# A minibinder against a DUF2764 family protein

The target was a DUF2764 family protein from Treponema.

Target sequence: MSSYCYLITQLPSLLCGAVPPLRYQDFLDCALRFLGRQDAAVLGNISLCPVPARDSTGSRVLDRWGEFEYALRCALARERADRLRWDTPVEVRQCPVAQESVARAARVAVSLDDPLEAEYFLNDARFSFVEGCRPLDPFSSEAVFLYGLQLMLLTHRSRFTMQAGSKAYAALYYTILGAYT

Starting binder sequence: MKELVELMNYSAHNTFDAEALIQQFLKSKKYSKEEKIEVLKLEIEVVEENLKKAEEIYKKNPKLEKEYLYAKKKLENFKKRLEKFLKEVEKQ

A model of the two together, with the target as the first chain:
């Protein structure tokens, strides 16, 4: 089991819904200086769109993430079909029945009329799920993978904020942040 | 709007689900007619790219003919529906 205390203590804290405190590439460049070969390969394969696989990624955090994300996508597709009063497609019927917390998150997201607001909600729910996977050893390779995944989620989220609010809301947000930070 | 289309395709489980997201988007009052037209044109481009990718996979794996023809039919039908939606929005 590898310990990455020096790497992890240099990383800024991540907050759900916040602007990412560093670029994903800068995190990756920093992490790759310290990670062993196996851990570097695992980090390099982190995906926000994991495919269902029979084989482990080599990380319990990433394996749980893959199971969660697949279940969430299936639940969303099921809820979207229900809202349109469509028959559930064969591809969706073959998905595992989601846990209640996942099914509820899907129902909330689909109830929102604005798809951008739905994705903010889903991104925050994903971040929170990943936080629940935090390893007991805060300096483990699993802690690095969790950090990378959460940073990727915040980076993905920030793309929508910049697009939707760049002309008006970004200027307002930065003014308010400066007054209260 | 390019990033919203990317987001919707990221969120879709499959082509059926992508159409559901598009219909939900078109019903929203938060987006202008021009924004809806832009999204529909961008999604048509995504479908056309997926058709090219499916054909390339088939050329490298001819034994997948049945799977390819099924995917091609689904994507072509989706494109036709998107083009119909585009015409309807343009008339508003």
């Amino acid at each position: 089991m590898s310990s990455y205390c020096y790497l992890i203590t240099q990383l800024p804290s991540l907050l759900c819904g916040a602007v990412p405190p560093l670029r994903y590439q800068d995190f990756l460049d920093c992490a790759l200086r310290f990670l062993g070969r196996q851990d570097a390969a695992v980090l390099g394969n982190i995906s926000l769109c994991p495919v269902p696989a029979r084989d482990s990624t080599g990380s319990r955090v990433l394996d749980r993430w893959g199971e969660f994300e697949y279940a969430l996508r299936c639940a969303l597709a099921r809820e979207r079909a229900d809202r349109l009063r469509w028959d559930t497609p064969v591809e969706v019927r073959q998905c595992p029945v989601a846990q209640e917390s996942v099914a509820r998150a899907a129902r909330v997201a689909v109830s929102l009329d604005d798809p951008l607001e739905a994705e903010y909600f889903l991104n925050d729910a994903r971040f929170s799920f990943v936080e629940g996977c935090r390893p007991l050893d805060p300096f483990s390779s699993e802690a690095v993978f969790l950090y990378g995944l959460q940073l990727m989620l915040l980076t993905h989220r920030s793309r929508f904020t910049m697009q939707a609010g760049s002309k008006a809301y970004a200027a307002l947000y930065y003014t308010i942040l400066g007054a209260y930070t | 709007m390019k990033e919203l289309v990317e987001l919707m395709n990221y969120s879709a489980h499959n082509t059926f689900d992508a159409e559901a997201l598009i219909q939900q988007f078109l019903k929203s009052k938060k987006y202008s007619k021009e924004e809806k037209i832009e999204v529909l044109k961008l999604e048509i481009e995504v479908v056309e790219e997926n058709l090219k990718k499916a054909e390339e996979i088939y050329k490298k794996n001819p034994k997948l003919e049945k799977e390819y023809l099924y995917a091609k039919k689904k994507l072509e039908n989706f494109k036709k529906r998107l083009e119909k939606f585009l015409k309807e929005v343009e008339k508003q």

All structures and effects were computed rather than measured, each effect by comparing predicted interfaces.

## Helix 2 and the surface around target Arg80

With Q24L, the binder's predicted grip on the target tightened greatly. The starting design could not be placed reliably, whereas the mutant laid Leu24, in helix 2, against target Arg80, Arg83 and Leu84. Arginine has a hydrocarbon stem beneath its charged tip, and these stems, together with Leu84, probably offered a greasy patch better suited to leucine than to a polar amide. The mutant became the running best.

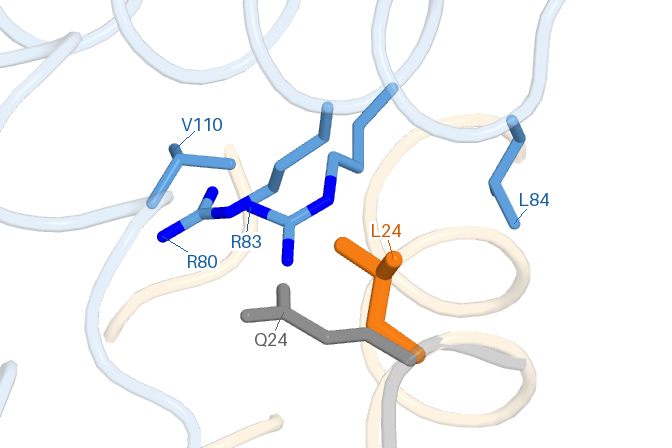
Q24L beside target Arg80, Arg83, Leu84 and Val110, with the old binder laid onto the new pose, the old side chain gray, the new one orange and target residues blue. Only one of the repeated predictions is pictured each time, with dashes for its possible hydrogen bonds; only those that persist from model to model count as bonds in the text.

The L21A mutant was predicted to bind less avidly than the running best. Ala21, also in helix 2, still touched target Arg80, as leucine had. Helix 1 gained contacts, but binder Lys27 left target Leu84, and binder Ser28 and Lys29 lost their hydrogen bonds to target Asp113. The smaller side chain may have given less support to the end of helix 2 and the following loop. Leu21 stayed.

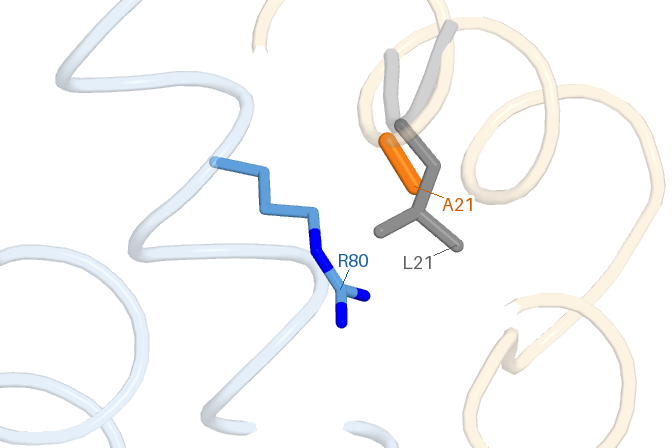
L21A beside target Arg80.

For A20M, the computed result was a loss of binding relative to the running best. Binder Ala20 had rested against target Trp86, and methionine reached target Ala77, Arg80, Ala81 and Leu84 as well. However, the pose shifted, and binder Asp17 lost its packing against Ala77 and Arg80 and its salt bridge to the latter. The added bulk seemed to displace more useful interactions than it supplied, and Ala20 was retained.

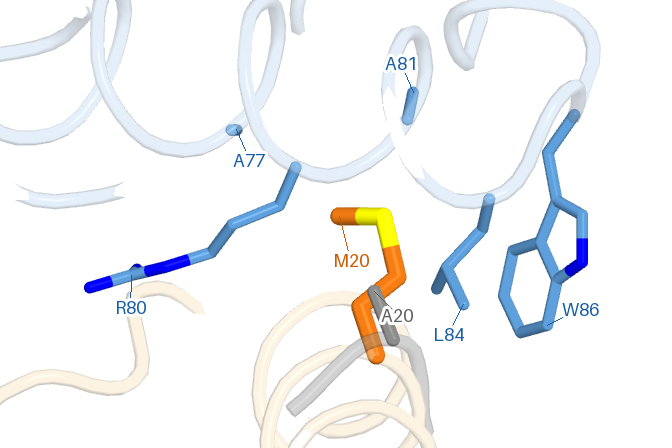
A20M among target Ala77, Arg80, Ala81, Leu84 and Trp86.

In a word, the prediction for D17F was worse, and by a wide margin. Binder Asp17 had lain against target Ala77 and paired its charge with target Arg80. With phenylalanine there, the binder had no dependable placement, so new contacts could not be assigned. An aromatic ring cannot form a salt bridge, which suggested that this charge pair helped to locate helix 2. The aspartate was kept.

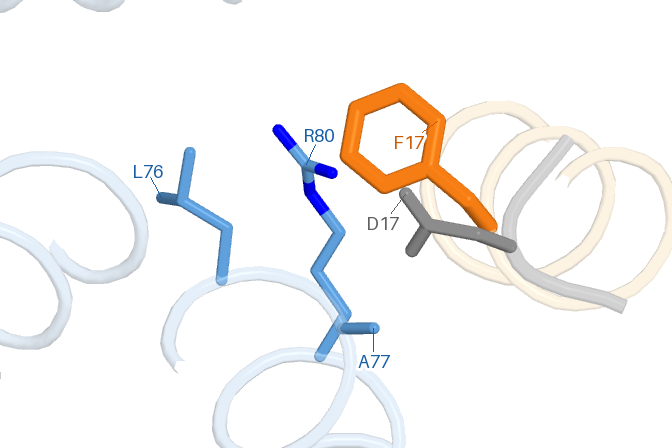
D17F laid onto the earlier design's pose, near target Leu76, Ala77 and Arg80.

## Helix 3 and position 21 of helix 2

The predicted binding outlook for A54L was neutral. Neither alanine nor leucine at this helix 3 position made lasting contact with the target. Binder Tyr10 picked up a contact with target Leu48, without evident benefit, and the mutation was not carried forward.

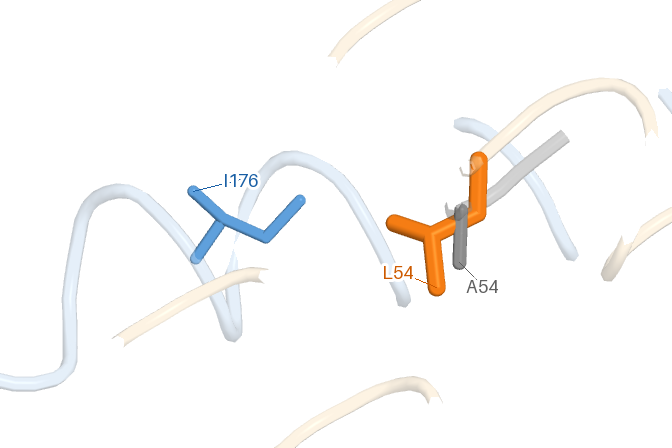
A54L with target Ile176.

The modelled grip of the L21N mutant loosened. Asn21 kept leucine's contact with target Arg80 and added a hydrogen bond to it, while the backbone of binder Lys29 lost its bond to target Asp113, as it had with alanine. An amide must shed water to bond at an interface, so the new interaction may have repaid little of what was lost. The mutant was set aside.

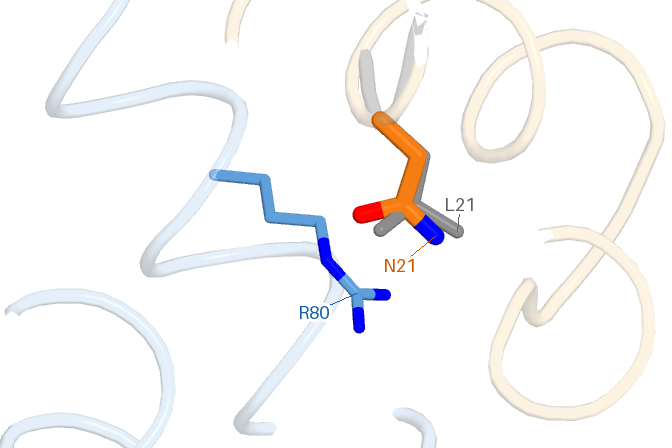
L21N beside target Arg80.

The L21Y mutant was expected to bind more avidly than the running best. Where leucine had met only Arg80, tyrosine spanned target Arg80, Pro115 and Glu119 and formed a hydrogen bond with the glutamate. Binder His13 also reached target Cys95, and binder Phe25 gained contact with Pro115 as binder Leu4 lost it. Taken with alanine and asparagine, this suggested that the site rewarded a side chain large enough to bridge neighbouring target helices. L21Y joined Q24L in the running best.

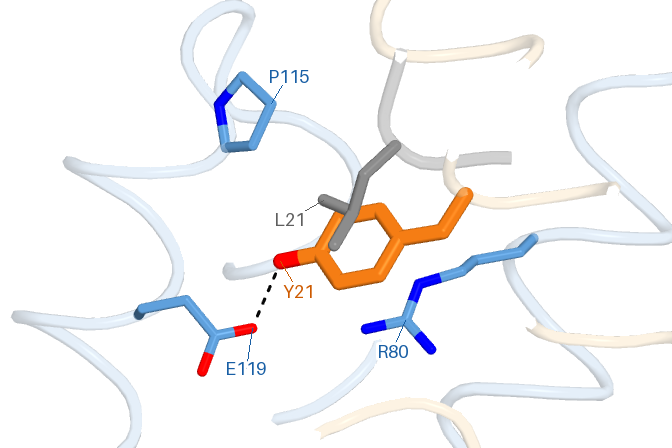
L21Y with target Arg80, Pro115 and Glu119.

## The amino terminus and the region of target Arg73 and Glu119

For M1T, the computed result was a large loss of binding. Neither the old nor the new terminal residue held a stable contact with the target. The binder nevertheless moved, bringing its Leu4 onto target Pro115 and breaking the hydrogen bond between its Ser11 backbone and target Arg73. These contacts did not readily explain so large an effect. Met1 remained.

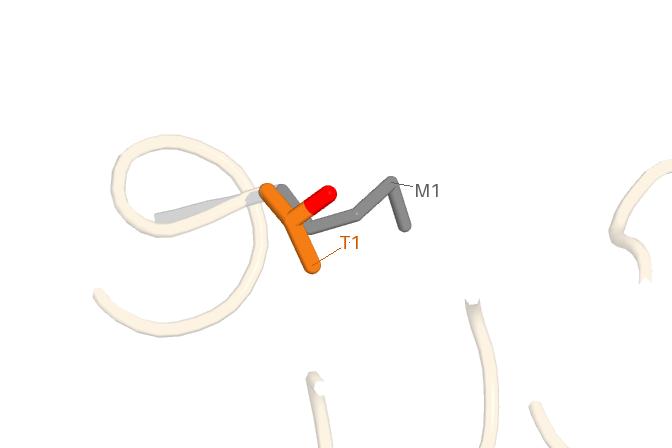
M1T, with the old binder laid onto the new pose and no target residue near enough to draw.

Put briefly, Y21R/Y70E was predicted to be far worse. Arg21 replaced tyrosine's hydrogen bond to target Glu119 with a salt bridge and touched target Tyr174, but it left target Pro115 and put a positive charge beside target Arg80. In helix 4, binder Tyr70 had been hydrogen-bonded to target Glu91, whereas Glu70 found no regular partner. The pose changed, and binder Met8, Ser11 and His13 lost contacts. Charge repulsion was a plausible cause, although neither mutation was tested alone. Both were dropped.

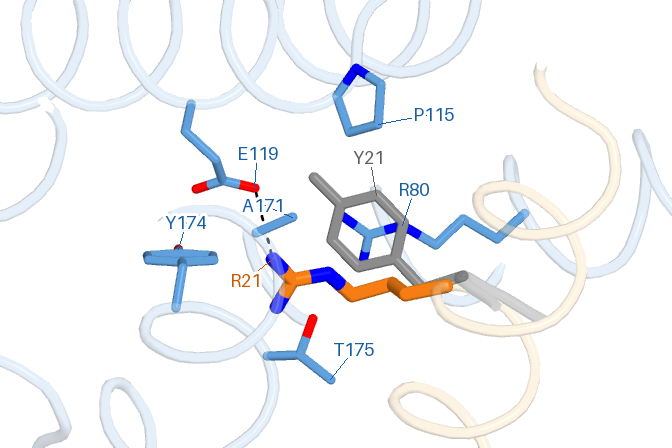
Y21R with target Arg80, Pro115, Glu119 and Tyr174.

The predicted binding outlook for N14R was strongly negative. Asn14, in the loop between binder helices 1 and 2, had only grazed target Glu91 and Val92, and arginine brought a like charge close to target Arg73. In the altered pose, binder Leu7 lost target Glu119 and Phe160, and binder Met8 lost target Pro115. Repulsion may have unseated helix 1, with new contacts from binder Phe16, Tyr31 and Leu42 failing to compensate. Asn14 was retained.

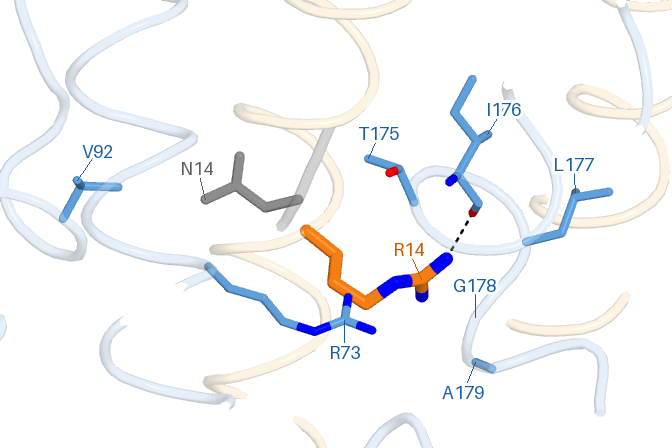
N14R with target Arg73, Val92 and the stretch from Thr175 to Ala179.

With Y10I/A12W/Y21F/K29N, the modelled grip loosened sharply. Binder Tyr10 had nestled against target Cys49 and His156 and bonded through its backbone to target Arg73, but Ile10 kept none of this. Trp12 exchanged alanine's backbone bond to Arg73 for contact with target Glu91 and Val92. Phe21 still met target Pro115 and Glu119 but lost the hydrogen bond and the Arg80 contact, while Asn29 lacked lysine's backbone bond to target Asp113. The binder shifted, and its Leu7 and Met8 again lost contacts. No single mutation could be blamed, and none was kept.

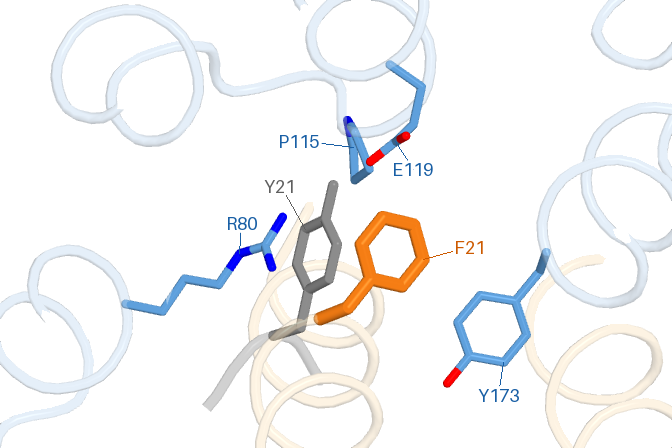
Y21F with target Arg80, Pro115, Glu119 and Tyr173.

The L7V/A12S mutant was predicted to bind more avidly than the running best. In helix 1, Leu7 had touched target Glu119 and Phe160, and the smaller valine reached target Pro115 and Leu116 too. In the adjusted pose, binder Leu4 also met Pro115 and Leu116, and binder Tyr10 met Glu119. Ser12 only brushed target Arg73, Arg80 and Tyr169, where alanine had made a backbone bond to Arg73. Binder Ser11 lost its hydrogen bonds to Arg73 and Glu119, and binder Tyr21 lost its own to Glu119. Closer nonpolar packing of helix 1 apparently outweighed these losses, though the credit belonged to the pair. Both mutations were carried forward.

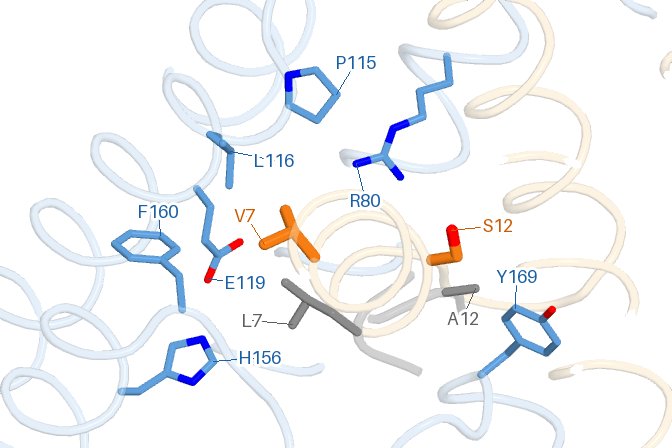
L7V/A12S with target Arg80, Pro115, Leu116, Glu119, Phe160 and Tyr169.

For N14E, the calculation showed a loss of binding relative to the running best. Binder Asn14 had skimmed target Glu91, Val92 and Tyr169. Glutamate placed a negative charge near Glu91, and the pose moved. Since arginine had met a like charge in target Arg73, this loop position seemed to lie within reach of a repelling neighbour for either sign. The neutral asparagine stayed.

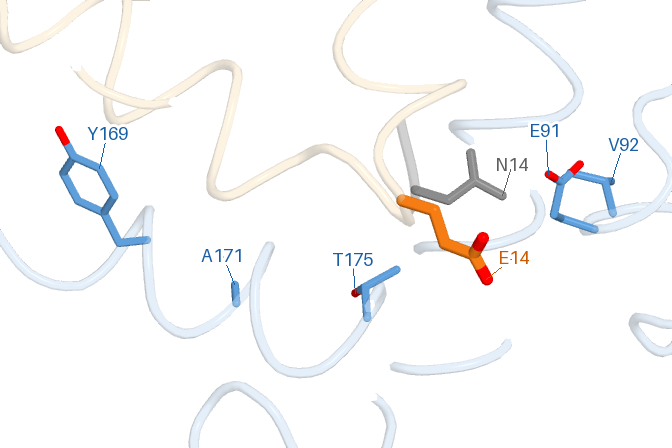
N14E near target Glu91, Val92 and Tyr169.

## Helix 4 and the loop facing target Asp113 and Asp114

In a word, the prediction for E67F/K73E/F78L/F85L was better. All these mutations lay in helix 4. Binder Glu67 had made glancing contact with target Ile176 and binder Phe78 had leaned on target Tyr169, while positions 73 and 85 had no persistent partner. None of the new residues engaged the target consistently, so the contacts did not explain the gain, although an effect on the binder's own fold was possible. The whole set entered the running best.

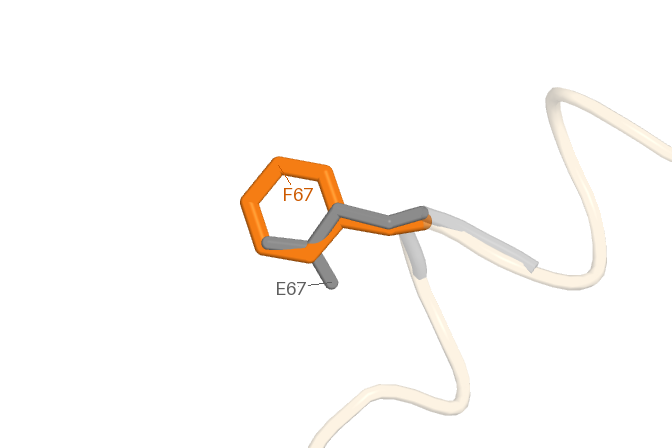
E67F, with the old binder laid onto the new pose and no target residue near enough to draw.

The predicted binding outlook for S28Y was neutral. Ser28, in the loop after helix 2, had formed a hydrogen bond with target Asp113. Tyrosine instead lay against Asp113 and target Pro115, and binder Asn50 gained contact with target Tyr169. Trading a polar bond for packing appeared to come out about even, and Ser28 was kept.

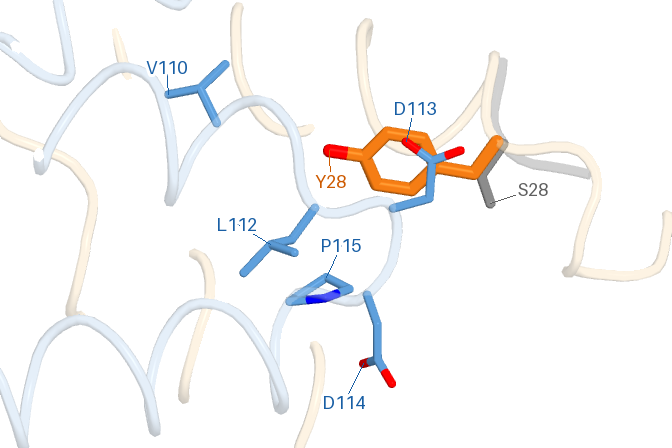
S28Y near target Asp113, Asp114 and Pro115, with the old binder laid onto the new pose.

The computed grip of the L4V/F16K/Y21W/Y31W mutant slackened. Val4 and Trp21 kept the partners of the residues they replaced. Binder Phe16, however, had sat among target Ala81, Trp86, Pro89 and Val92, and lysine retained only Trp86. Trp31 touched target Asp114 without tyrosine's hydrogen bond. As the pose shifted, some contacts formed, but binder Lys30 lost its salt bridge to Asp114 and binder Ser11 a hydrogen bond to target Arg80. A charge in the nonpolar site of Phe16 was a plausible liability, though not one tested alone. The set was discarded.

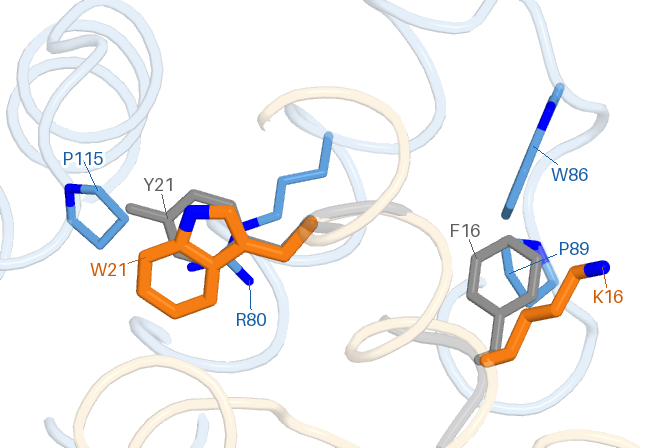
F16K/Y21W with target Arg80, Trp86, Pro89 and Pro115, the old binder laid onto the new pose.

## Helices 1 and 2 around target Pro115

The K2L/F25V mutant was expected to bind far less avidly than the running best. Binder position 2 had no settled contact before or after, and Val25 still touched target Pro115, as phenylalanine had. Yet the binder moved: its Val7 and Met8 left Pro115 and its Tyr10 left target Glu119, while its Tyr31 arrived at Pro115. Either the smaller residue in helix 2 or the new leucine in helix 1 could have disturbed how the helices sat. Neither was adopted.

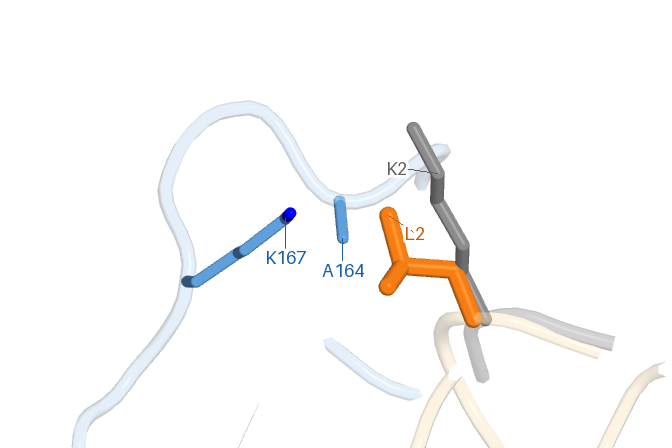
K2L with target Ala164 and Lys167, the old binder laid onto the new pose.

For E6D/S11T/Q23T/Y31N, the modelled result was a loss of binding. Binder Glu6 had formed a salt bridge with target Arg159, whereas the shorter aspartate merely grazed target Pro52. Thr11 lacked serine's hydrogen bonds to target Arg80, and Asn31 lacked tyrosine's bond to target Asp114. Thr23 preserved glutamine's contacts with target Leu84 and Trp86. In the displaced pose, binder Leu4 and Val7 both left target Pro115. The lost polar links probably mattered, but their shares could not be separated, and the running best stood.

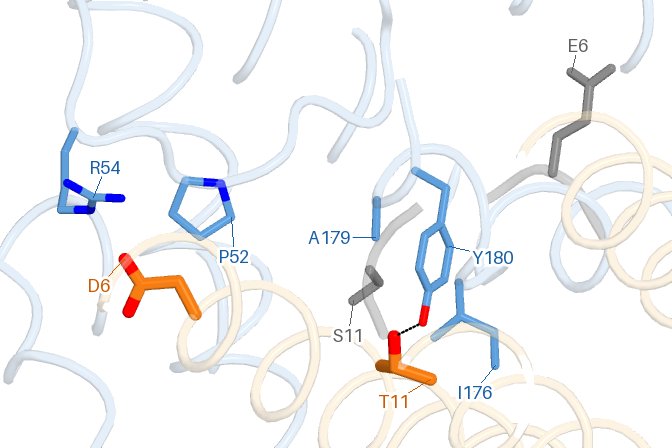
E6D/S11T with target Pro52, Arg54, Ile176 and Tyr180, the old binder laid onto the new pose.

## The interface as a whole

The best design overall carried L7V/A12S/L21Y/Q24L/E67F/K73E/F78L/F85L. It had a confidently modelled interface and was predicted to bind far better than the starting design.

Final binder sequence: MKELVEVMNYSSHNTFDAEAYIQLFLKSKKYSKEEKIEVLKLEIEVVEENLKKAEEIYKKNPKLEKFYLYAKEKLENLKKRLEKLLKEVEKQ

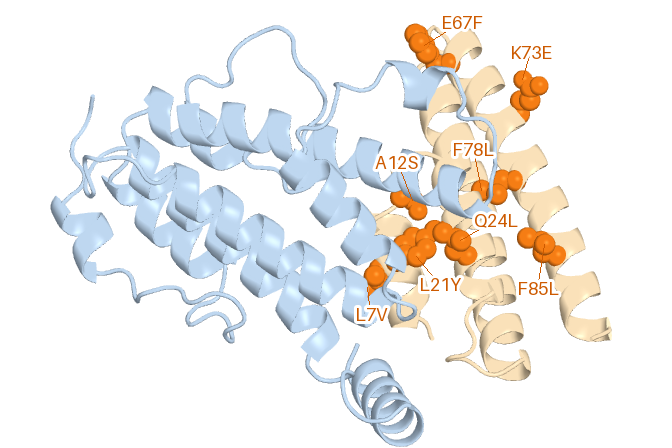
The final complex, with the target pale blue, the binder pale orange and the side chains that differ from the start as orange spheres.

The predictions favored a binder anchored by helix 2. They called for leucine at position 24 against target Arg80, Arg83 and Leu84, aspartate at 17 to pair with Arg80, and a small residue at 20 beside target Trp86. At position 21, tyrosine spanning Arg80 and target Pro115 was preferred to leucine, which in turn was preferred to alanine or asparagine. Binder Phe16 occupied the nonpolar site around Trp86, although it was changed only alongside other residues.

On similarly combined evidence, the predictions favored nonpolar residues in helix 1, with Leu4, Val7 and Met8 covering the target's Pro115 and Leu116 patch and Tyr10 lying against target Cys49 and His156. Polar links bordered this packing, from binder Glu6 to target Arg159, from binder Ser11 to target Arg80, and from binder residues 28 to 31 to the acidic target residues Asp113, Asp114 and Glu117.

They disfavored a bulky methionine at binder position 20, an aromatic ring in place of the acid at 17, and either charge at 14. Mutants that drew binder Val7 or Met8 away from target Pro115 also fared poorly, and an added contact was no assurance of stronger predicted binding when established ones were lost with it.